Q: What is the target, and where is the site?

A: It is a helix-turn-helix transcriptional regulator from Bacillota. The site spans two helical stretches and a short loop, mixing charged and hydrophobic side chains.

Q: The target sequence is: MALSDEIILIRKKGYCTQVEFAERIGVSFSTVNRWETGKMSPNVSTMKRLKAYCDALNIEFGNVEKAWLERESNPDENKENKK

The starting binder, a nanobody, is: QVQLQESGGGLVQAGGSLRLSCAASGNISRILWTGWYRQAPGKERELVASILSDGDTDYADSVKGRFTISRDNAKNTVYLQMNSLKPEDTAVYYCAAPAAVPRGRGGSRYVPYLYWGQGTQVTVSS

Here is the predicted structure of the unmutated complex.
Amino acid sequence: MALSDEIILIRKKGYCTQVEFAERIGVSFSTVNRWETGKMSPNVSTMKRLKAYCDALNIEFGNVEKAWLERESNPDENKENKK
Amino acid sequence: QVQLQESGGGLVQAGGSLRLSCAASGNISRILWTGWYRQAPGKERELVASILSDGDTDYADSVKGRFTISRDNAKNTVYLQMNSLKPEDTAVYYCAAPAAVPRGRGGSRYVPYLYWGQGTQVTVSS
């Protein structure tokens, strides 16, 4: 249910490592690692990349989108790096 | 088909700067992202920097604050400004972009694959 867990799930549904996932989305490995450890949230641009990736692989995006939107409405619970 | 050609590599002393260029034959403003990868001898390739079609950027931790990716849509070119270079930055640098390459093995699937340039050598001497 946490955003980080939803991101891990979509990566594993695509059967890829963090390195492979980062390559396919066009972000650094450290960015994926920060997402999956909960230290950083995707920004709007990165969420667009994630949606395009999920759509290409027929992976459901709704849960990760819902978790991302809930994190935006409750910033004090999961502080977001502004970047 | 997008074709990518890198230039600007060379030999430089530690602390120096280089600017790499990636000239594209296709319209880079219409592709999802363009980026720079590097591969040092005996190591796996790694993403150095990327720039989205809307201009958003991402960097490897090892280059943050030292490298800057940018794009000139009029020249159809992506740049990598490399400052404060270190010997560990020595590598072949490749320009890359995702391509819509269909899988021709009995089905059509859109899975982004990277299209690569030829590479340009960057050597940083201590």

How should I read the results?

A: All structures and binding outcomes here are computed, with no affinity measurements behind them. Numbering is sequential along each chain, not by an antibody scheme. Each step makes replacements in the template, the best binder so far, and is compared with it.

Q: What does L52E+P112Y do, in CDR2 and CDR3?

A: The starting binder has no reliable placement on the target, so Leu52 and Pro112 have no known partners. The predicted effect is negative. Adding a charge and an aromatic ring leaves the placement unresolved.

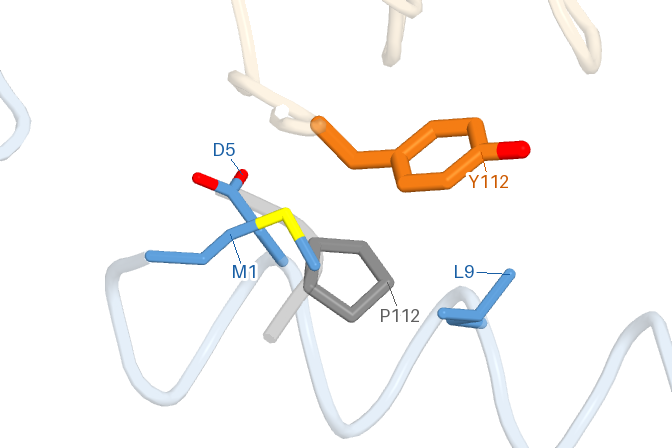
P112Y near target Met1, Asp5 and Leu9, with designs superimposed, the old side chain gray, the new one orange and target residues blue. Each close-up shows one of several predicted models, with close polar atoms joined by dashes; some don't hold up in repeat predictions, and the text doesn't count them.

Q: What about D56R+Y110V, in the same loops?

A: Neither Asp56 nor Tyr110 can be assigned contacts. Computed binding goes down. The pair reverses a charge and removes a ring, but the model stays too uncertain to say which matters.

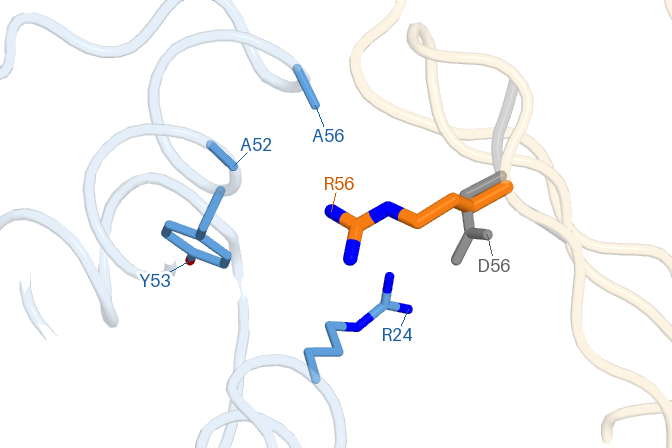
D56R with target Arg24, Ala52, Tyr53 and Ala56, designs superimposed.

Q: And W33F+P98A?

A: What Trp33 in CDR1 and Pro98 in CDR3 touch is unknown. The variant comes out behind in the prediction. Both side chains shrink, and no dependable interface emerges.

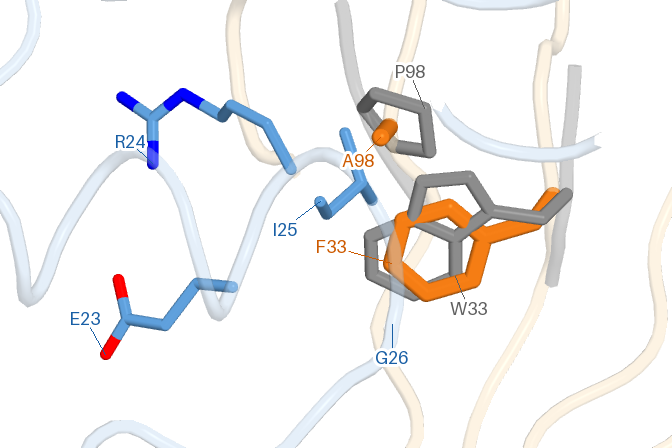
W33F+P98A with target Glu23 through Gly26, designs superimposed.

Q: How does W33Q+D58Y fare?

A: Like Trp33, Asp58 in CDR2 has no established partner. This pair is computed to be unfavorable. It effectively moves an aromatic group between loops without settling the binder's position.

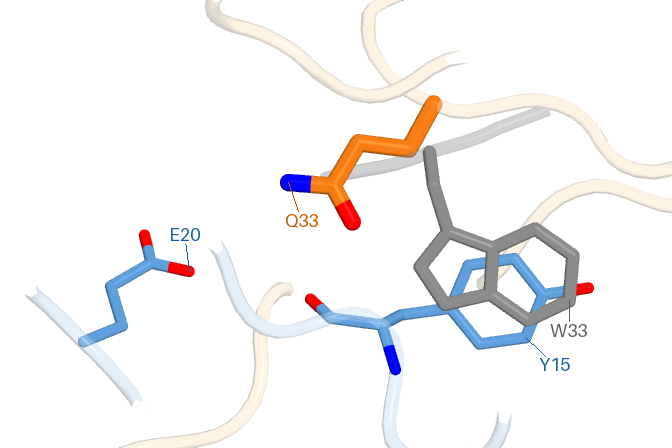
W33Q with target Tyr15 and Glu20, designs superimposed.

Q: What happens with S50K?

A: Ser50 in CDR2 has no trustworthy contacts either. Computed binding goes down with the long, positive lysine, and there is no firm structure to explain why.

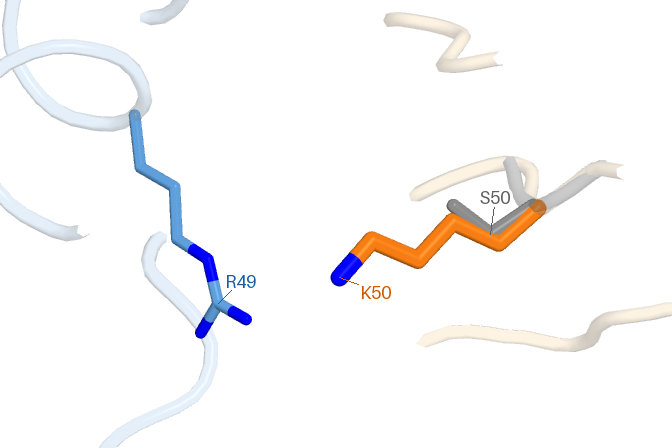
S50K with target Arg49, designs superimposed.

Q: What about W33K+D58E?

A: Trp33 and Asp58 still lack defined partners. The predicted effect is negative. With the docking unresolved, neither the added charge nor the longer acid can be singled out.

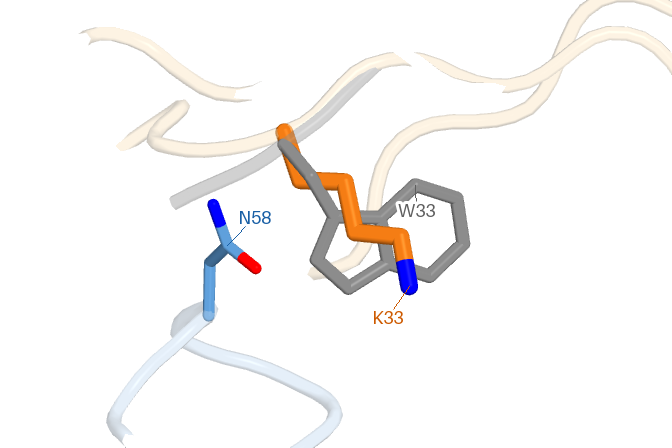
W33K with target Asn58, designs superimposed.

Q: What does L52F do?

A: Leu52 has no assignable contacts. The variant comes out far ahead in the prediction and becomes the template. The binder now has a credible position, with Phe52 against target Ser45, Lys48 and Arg49. A broad, flat ring probably suits the long hydrocarbon stems of lysine and arginine.

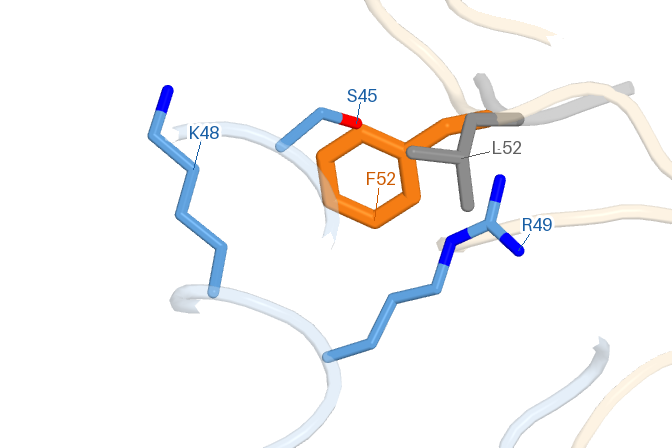
L52F with target Ser45, Lys48 and Arg49.

Q: How about L32F, in CDR1?

A: Leu32 only grazes target Ala52. The predicted effect is strongly negative, and the placement becomes unreliable. The ring may crowd the interface or disturb its own loop; such a slight original contact explains little.

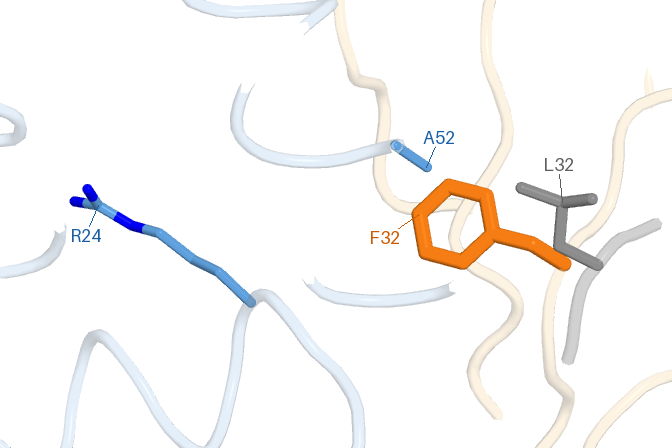
L32F with target Arg24 and Ala52, designs superimposed.

Q: What comes of D54S+D56E, both in CDR2?

A: Asp54 hydrogen-bonds to target Ser45, while Asp56 rests against that serine and hydrogen-bonds to target Asn43. Computed binding goes down sharply, leaving no clear docking arrangement. Losing one carboxylate and extending the other could disrupt this polar network, though their effects cannot be separated.

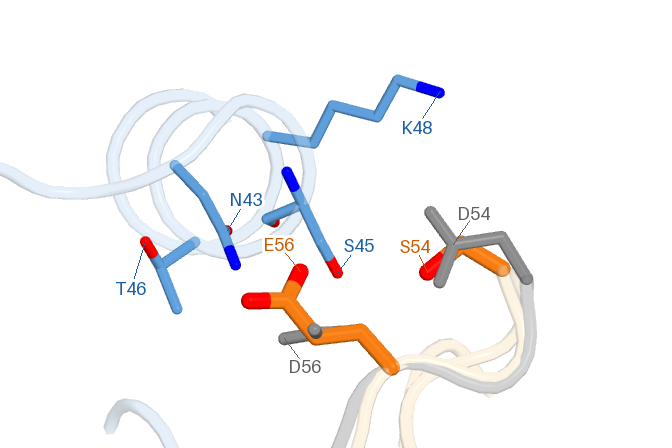
D54S+D56E with target Asn43, Ser45, Thr46 and Lys48, designs superimposed.

Q: And P112L?

A: Pro112 lies against target Leu57. The replacement is computed to be highly unfavorable, and the binder's position becomes uncertain. In this template, proline's rigidity may help hold CDR3 in shape.

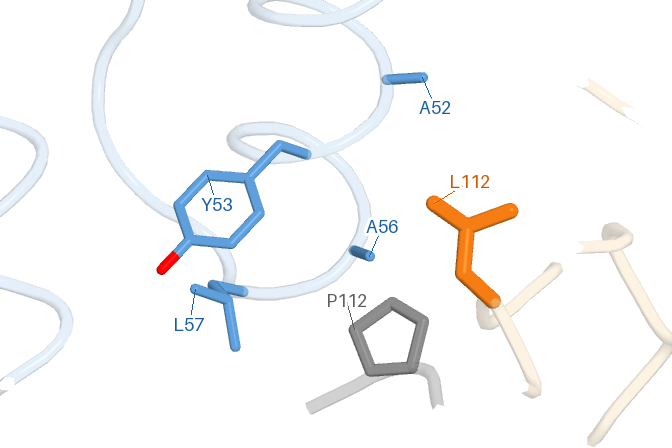
P112L with target Ala52, Tyr53, Ala56 and Leu57, designs superimposed.

Q: What does D54N do?

A: Asp54 has its hydrogen bond to target Ser45. The variant comes out far behind in the prediction, with no reliable placement. Asparagine is similar in size and can still hydrogen-bond, which suggests that the negative charge matters beside target Lys48.

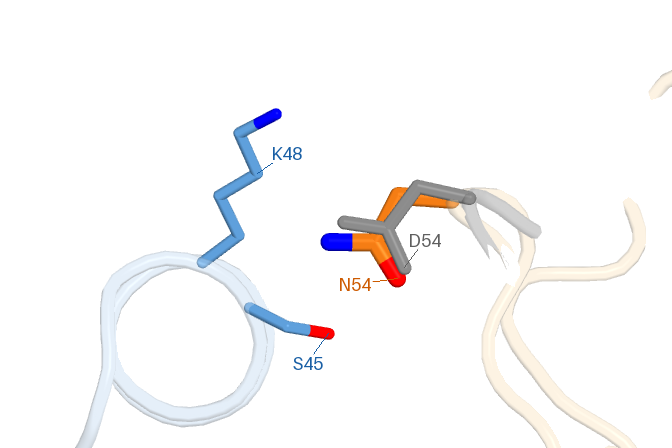
D54N with target Ser45 and Lys48, designs superimposed.

Q: What about P112V?

A: Again the proline touches target Leu57. Computed binding goes down steeply. Val112 reaches target Arg24, Tyr53 and Leu57, but the binder shifts. Its Tyr37 and Ser50 lose hydrogen bonds to the backbone of target Glu23 and Gly26, respectively, and its Leu47 leaves target Ser28. The local gain apparently cannot offset the disturbance elsewhere.

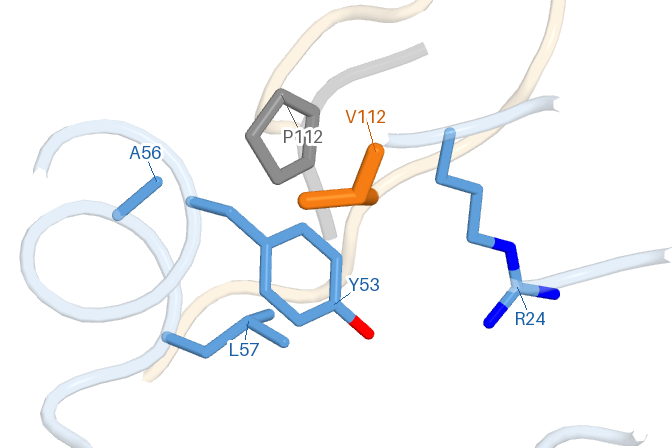
P112V with target Arg24, Tyr53, Ala56 and Leu57.

Q: How does D56S fare?

A: Asp56 hydrogen-bonds to target Asn43 and touches target Ser45. The predicted effect is negative. Ser56 hydrogen-bonds to target Ser45 and makes a backbone hydrogen bond with target Arg49, but it probably cannot replace a negative charge near this basic patch.

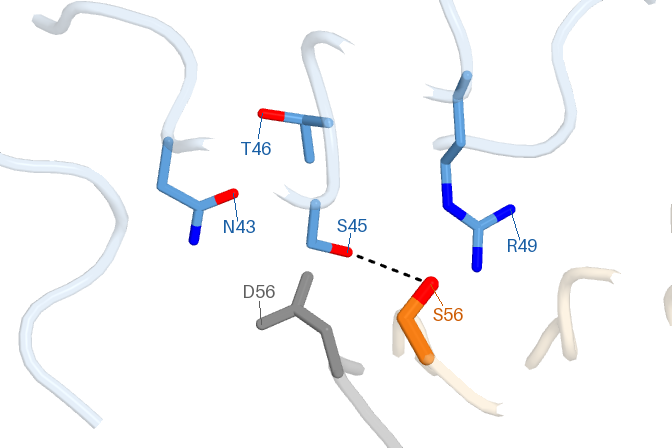
D56S with target Asn43, Ser45, Thr46 and Arg49.

Q: What happens with W33I?

A: Trp33 sits against target Ile25, Gly26 and Arg49. The replacement is computed to be favorable and enters the template. Ile33 keeps the Ile25 and Arg49 contacts as the binder shifts. Binder Ser50 now touches target Gly26, binder Phe52 reaches target Ala52, and binder Asp54 forms a salt bridge with target Lys48.

In exchange, framework Tyr37 loses its hydrogen bond to the target's Glu23 backbone, and framework Leu47 leaves target Gly26 and Ser28. The smaller hydrophobic side chain seems to let CDR2 seat better.

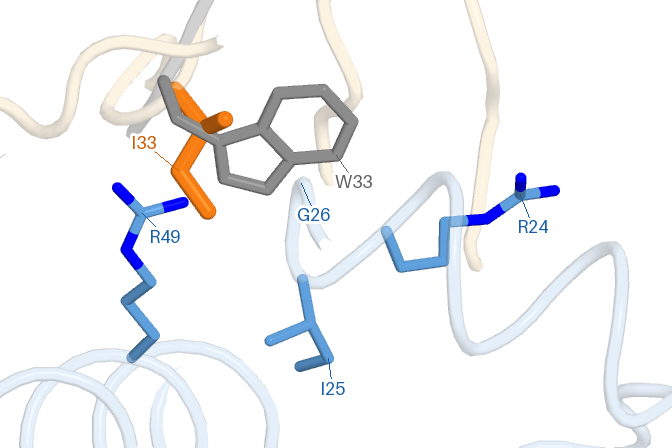
W33I with target Arg24, Ile25, Gly26 and Arg49, designs superimposed.

Q: What about Y110T+P112L, both in CDR3?

A: Tyr110 just brushes target Ala56 and Leu57, and Pro112 now contacts target Arg24 and Leu57. Computed binding goes up, so both replacements carry forward. Thr110 remains peripheral. Leu112 nestles against target Arg24, Tyr53 and Leu57 and makes a backbone hydrogen bond with that arginine, while binder Ala100 loses touch with target Ala56.

Leucine plausibly fills this largely hydrophobic patch and, unlike proline, has a backbone NH to offer. Yet P112L alone was computed to be highly unfavorable in the Trp33 template. The difference could come from Ile33, Thr110 or both, so neither new replacement earns sole credit.

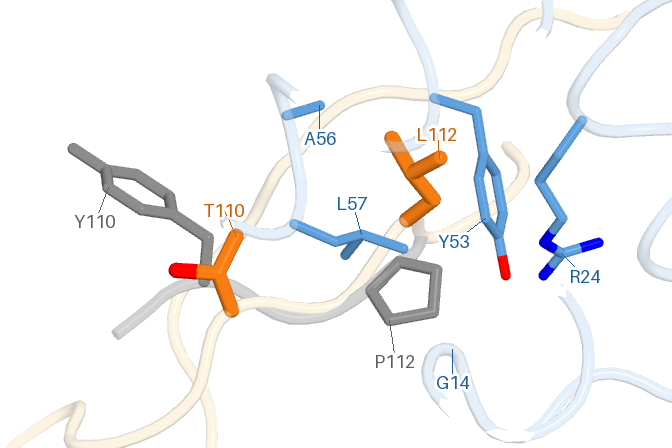
Y110T+P112L with target Gly14, Arg24, Tyr53, Ala56 and Leu57.

Q: What does I33W+F52L do?

A: Ile33 touches target Ile25, and Phe52 covers target Lys48, Arg49 and Ala52. The pair comes out far behind in the prediction. Trp33 contacts target Arg24 through Gly26 and hydrogen-bonds to the Arg24 backbone, while Leu52 keeps only target Arg49.

Binder Leu32 and Leu47 gain contacts, but binder Ser50 loses its hydrogen bond and packing with target Gly26, and binder Tyr37 leaves target Glu23. A looser CDR2 fit is the likely cost, and either replacement could contribute.

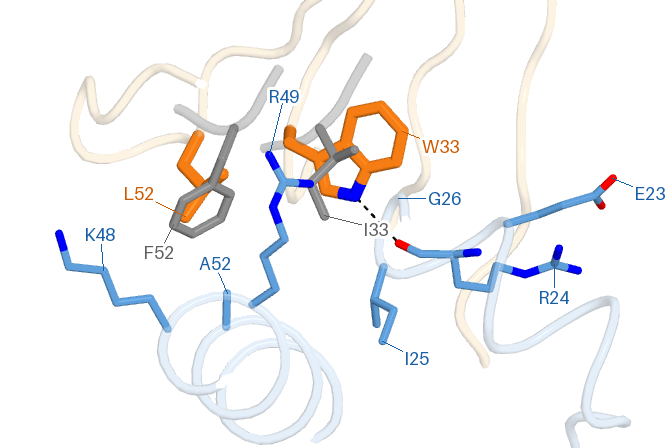
I33W+F52L with target Glu23 through Gly26, Lys48, Arg49 and Ala52.

Q: And P98L+L112I?

A: Pro98 rests on target Arg24. Leu112 has its backbone hydrogen bond to that arginine and contacts it along with target Tyr53 and Leu57. The predicted effect is negative. Leu98 touches target Arg24 and Tyr53, whereas Ile112 meets only target Ala56 and Leu57, without the hydrogen bond.

Binder Tyr37, Leu47 and Trp116 gain contacts at target Glu23 or Gly26, but the salt bridge from binder Asp54 to target Lys48 disappears. The lost polar interactions may outweigh those gains.

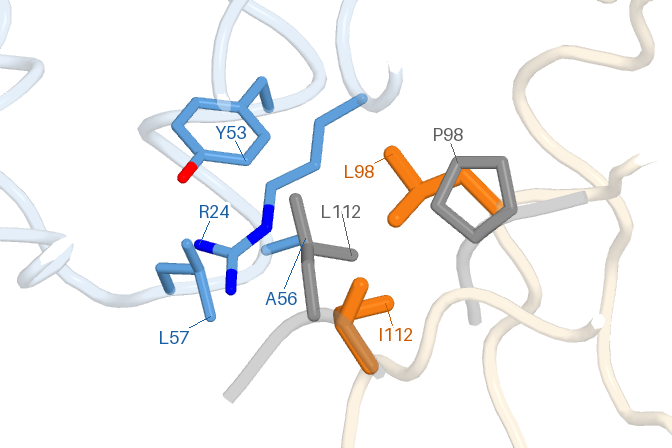
P98L+L112I with target Arg24, Tyr53, Ala56 and Leu57, designs superimposed.

Q: What about I33W alone?

A: Ile33 lies against target Ile25. Computed binding goes down sharply. Trp33 spreads over target Glu23 through Gly26 and hydrogen-bonds to the Arg24 backbone, but binder Ser50 no longer packs against target Gly26 and binder Phe52 leaves target Lys48. The bulky ring seems to win its own contacts at CDR2's expense, even with Phe52 present.

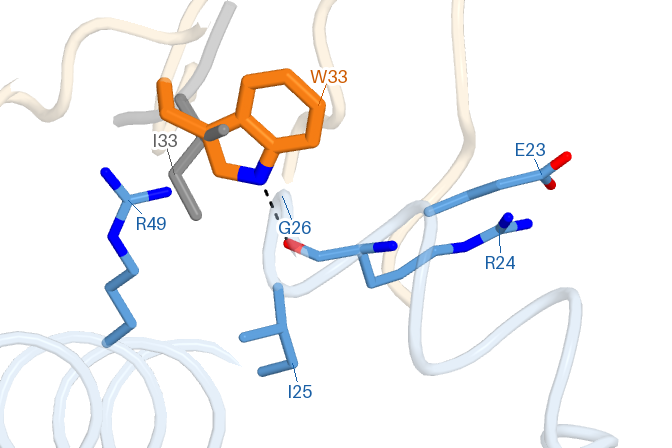
I33W with target Glu23 through Gly26 and Arg49.

Q: Which design is best overall?

A: The one carrying W33I+L52F+Y110T+P112L comes out far ahead of the start in the prediction, with a confidently modelled interface.

Its sequence is: QVQLQESGGGLVQAGGSLRLSCAASGNISRILITGWYRQAPGKERELVASIFSDGDTDYADSVKGRFTISRDNAKNTVYLQMNSLKPEDTAVYYCAAPAAVPRGRGGSRTVLYLYWGQGTQVTVSS

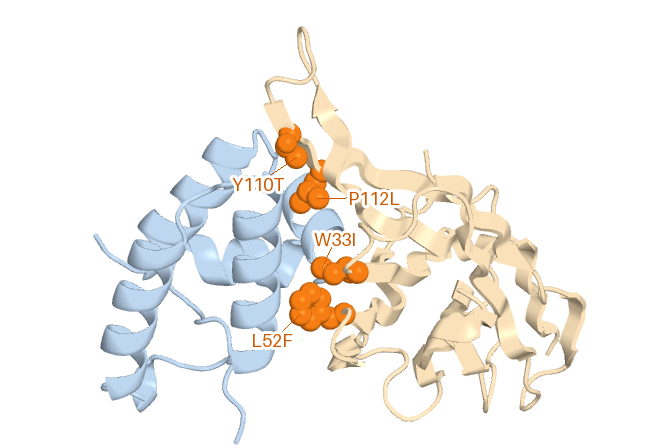
The whole final complex, with the target pale blue, the binder pale orange and side chains that differ from the start as orange spheres.

Q: What does this target want from a binder?

A: The predictions favor an aromatic ring at binder position 52, across target Lys48, Arg49 and Ala52, supported by short acidic side chains. Binder Asp54 forms a salt bridge with target Lys48, and binder Asp56 forms one with target Arg49 while hydrogen-bonding to target Ser45. The binder's small Ser50 hydrogen-bonds to target Arg49 and the Gly26 backbone.

They also favor compact, hydrophobic Ile33 against target Ile25. Alongside Ile33 and Thr110, they favor Leu112 against target Arg24, Tyr53 and Leu57. Binder Pro98 adds packing on target Arg24, binder Tyr37 and Leu114 on target Glu23, and binder Leu47 on target Val27.

The predictions argue against tryptophan at binder position 33, phenylalanine at 32, neutralizing either aspartate, and replacing Pro112 alone while Trp33 remains. They give little reason to add contacts at one position if that unseats the rest of the interface.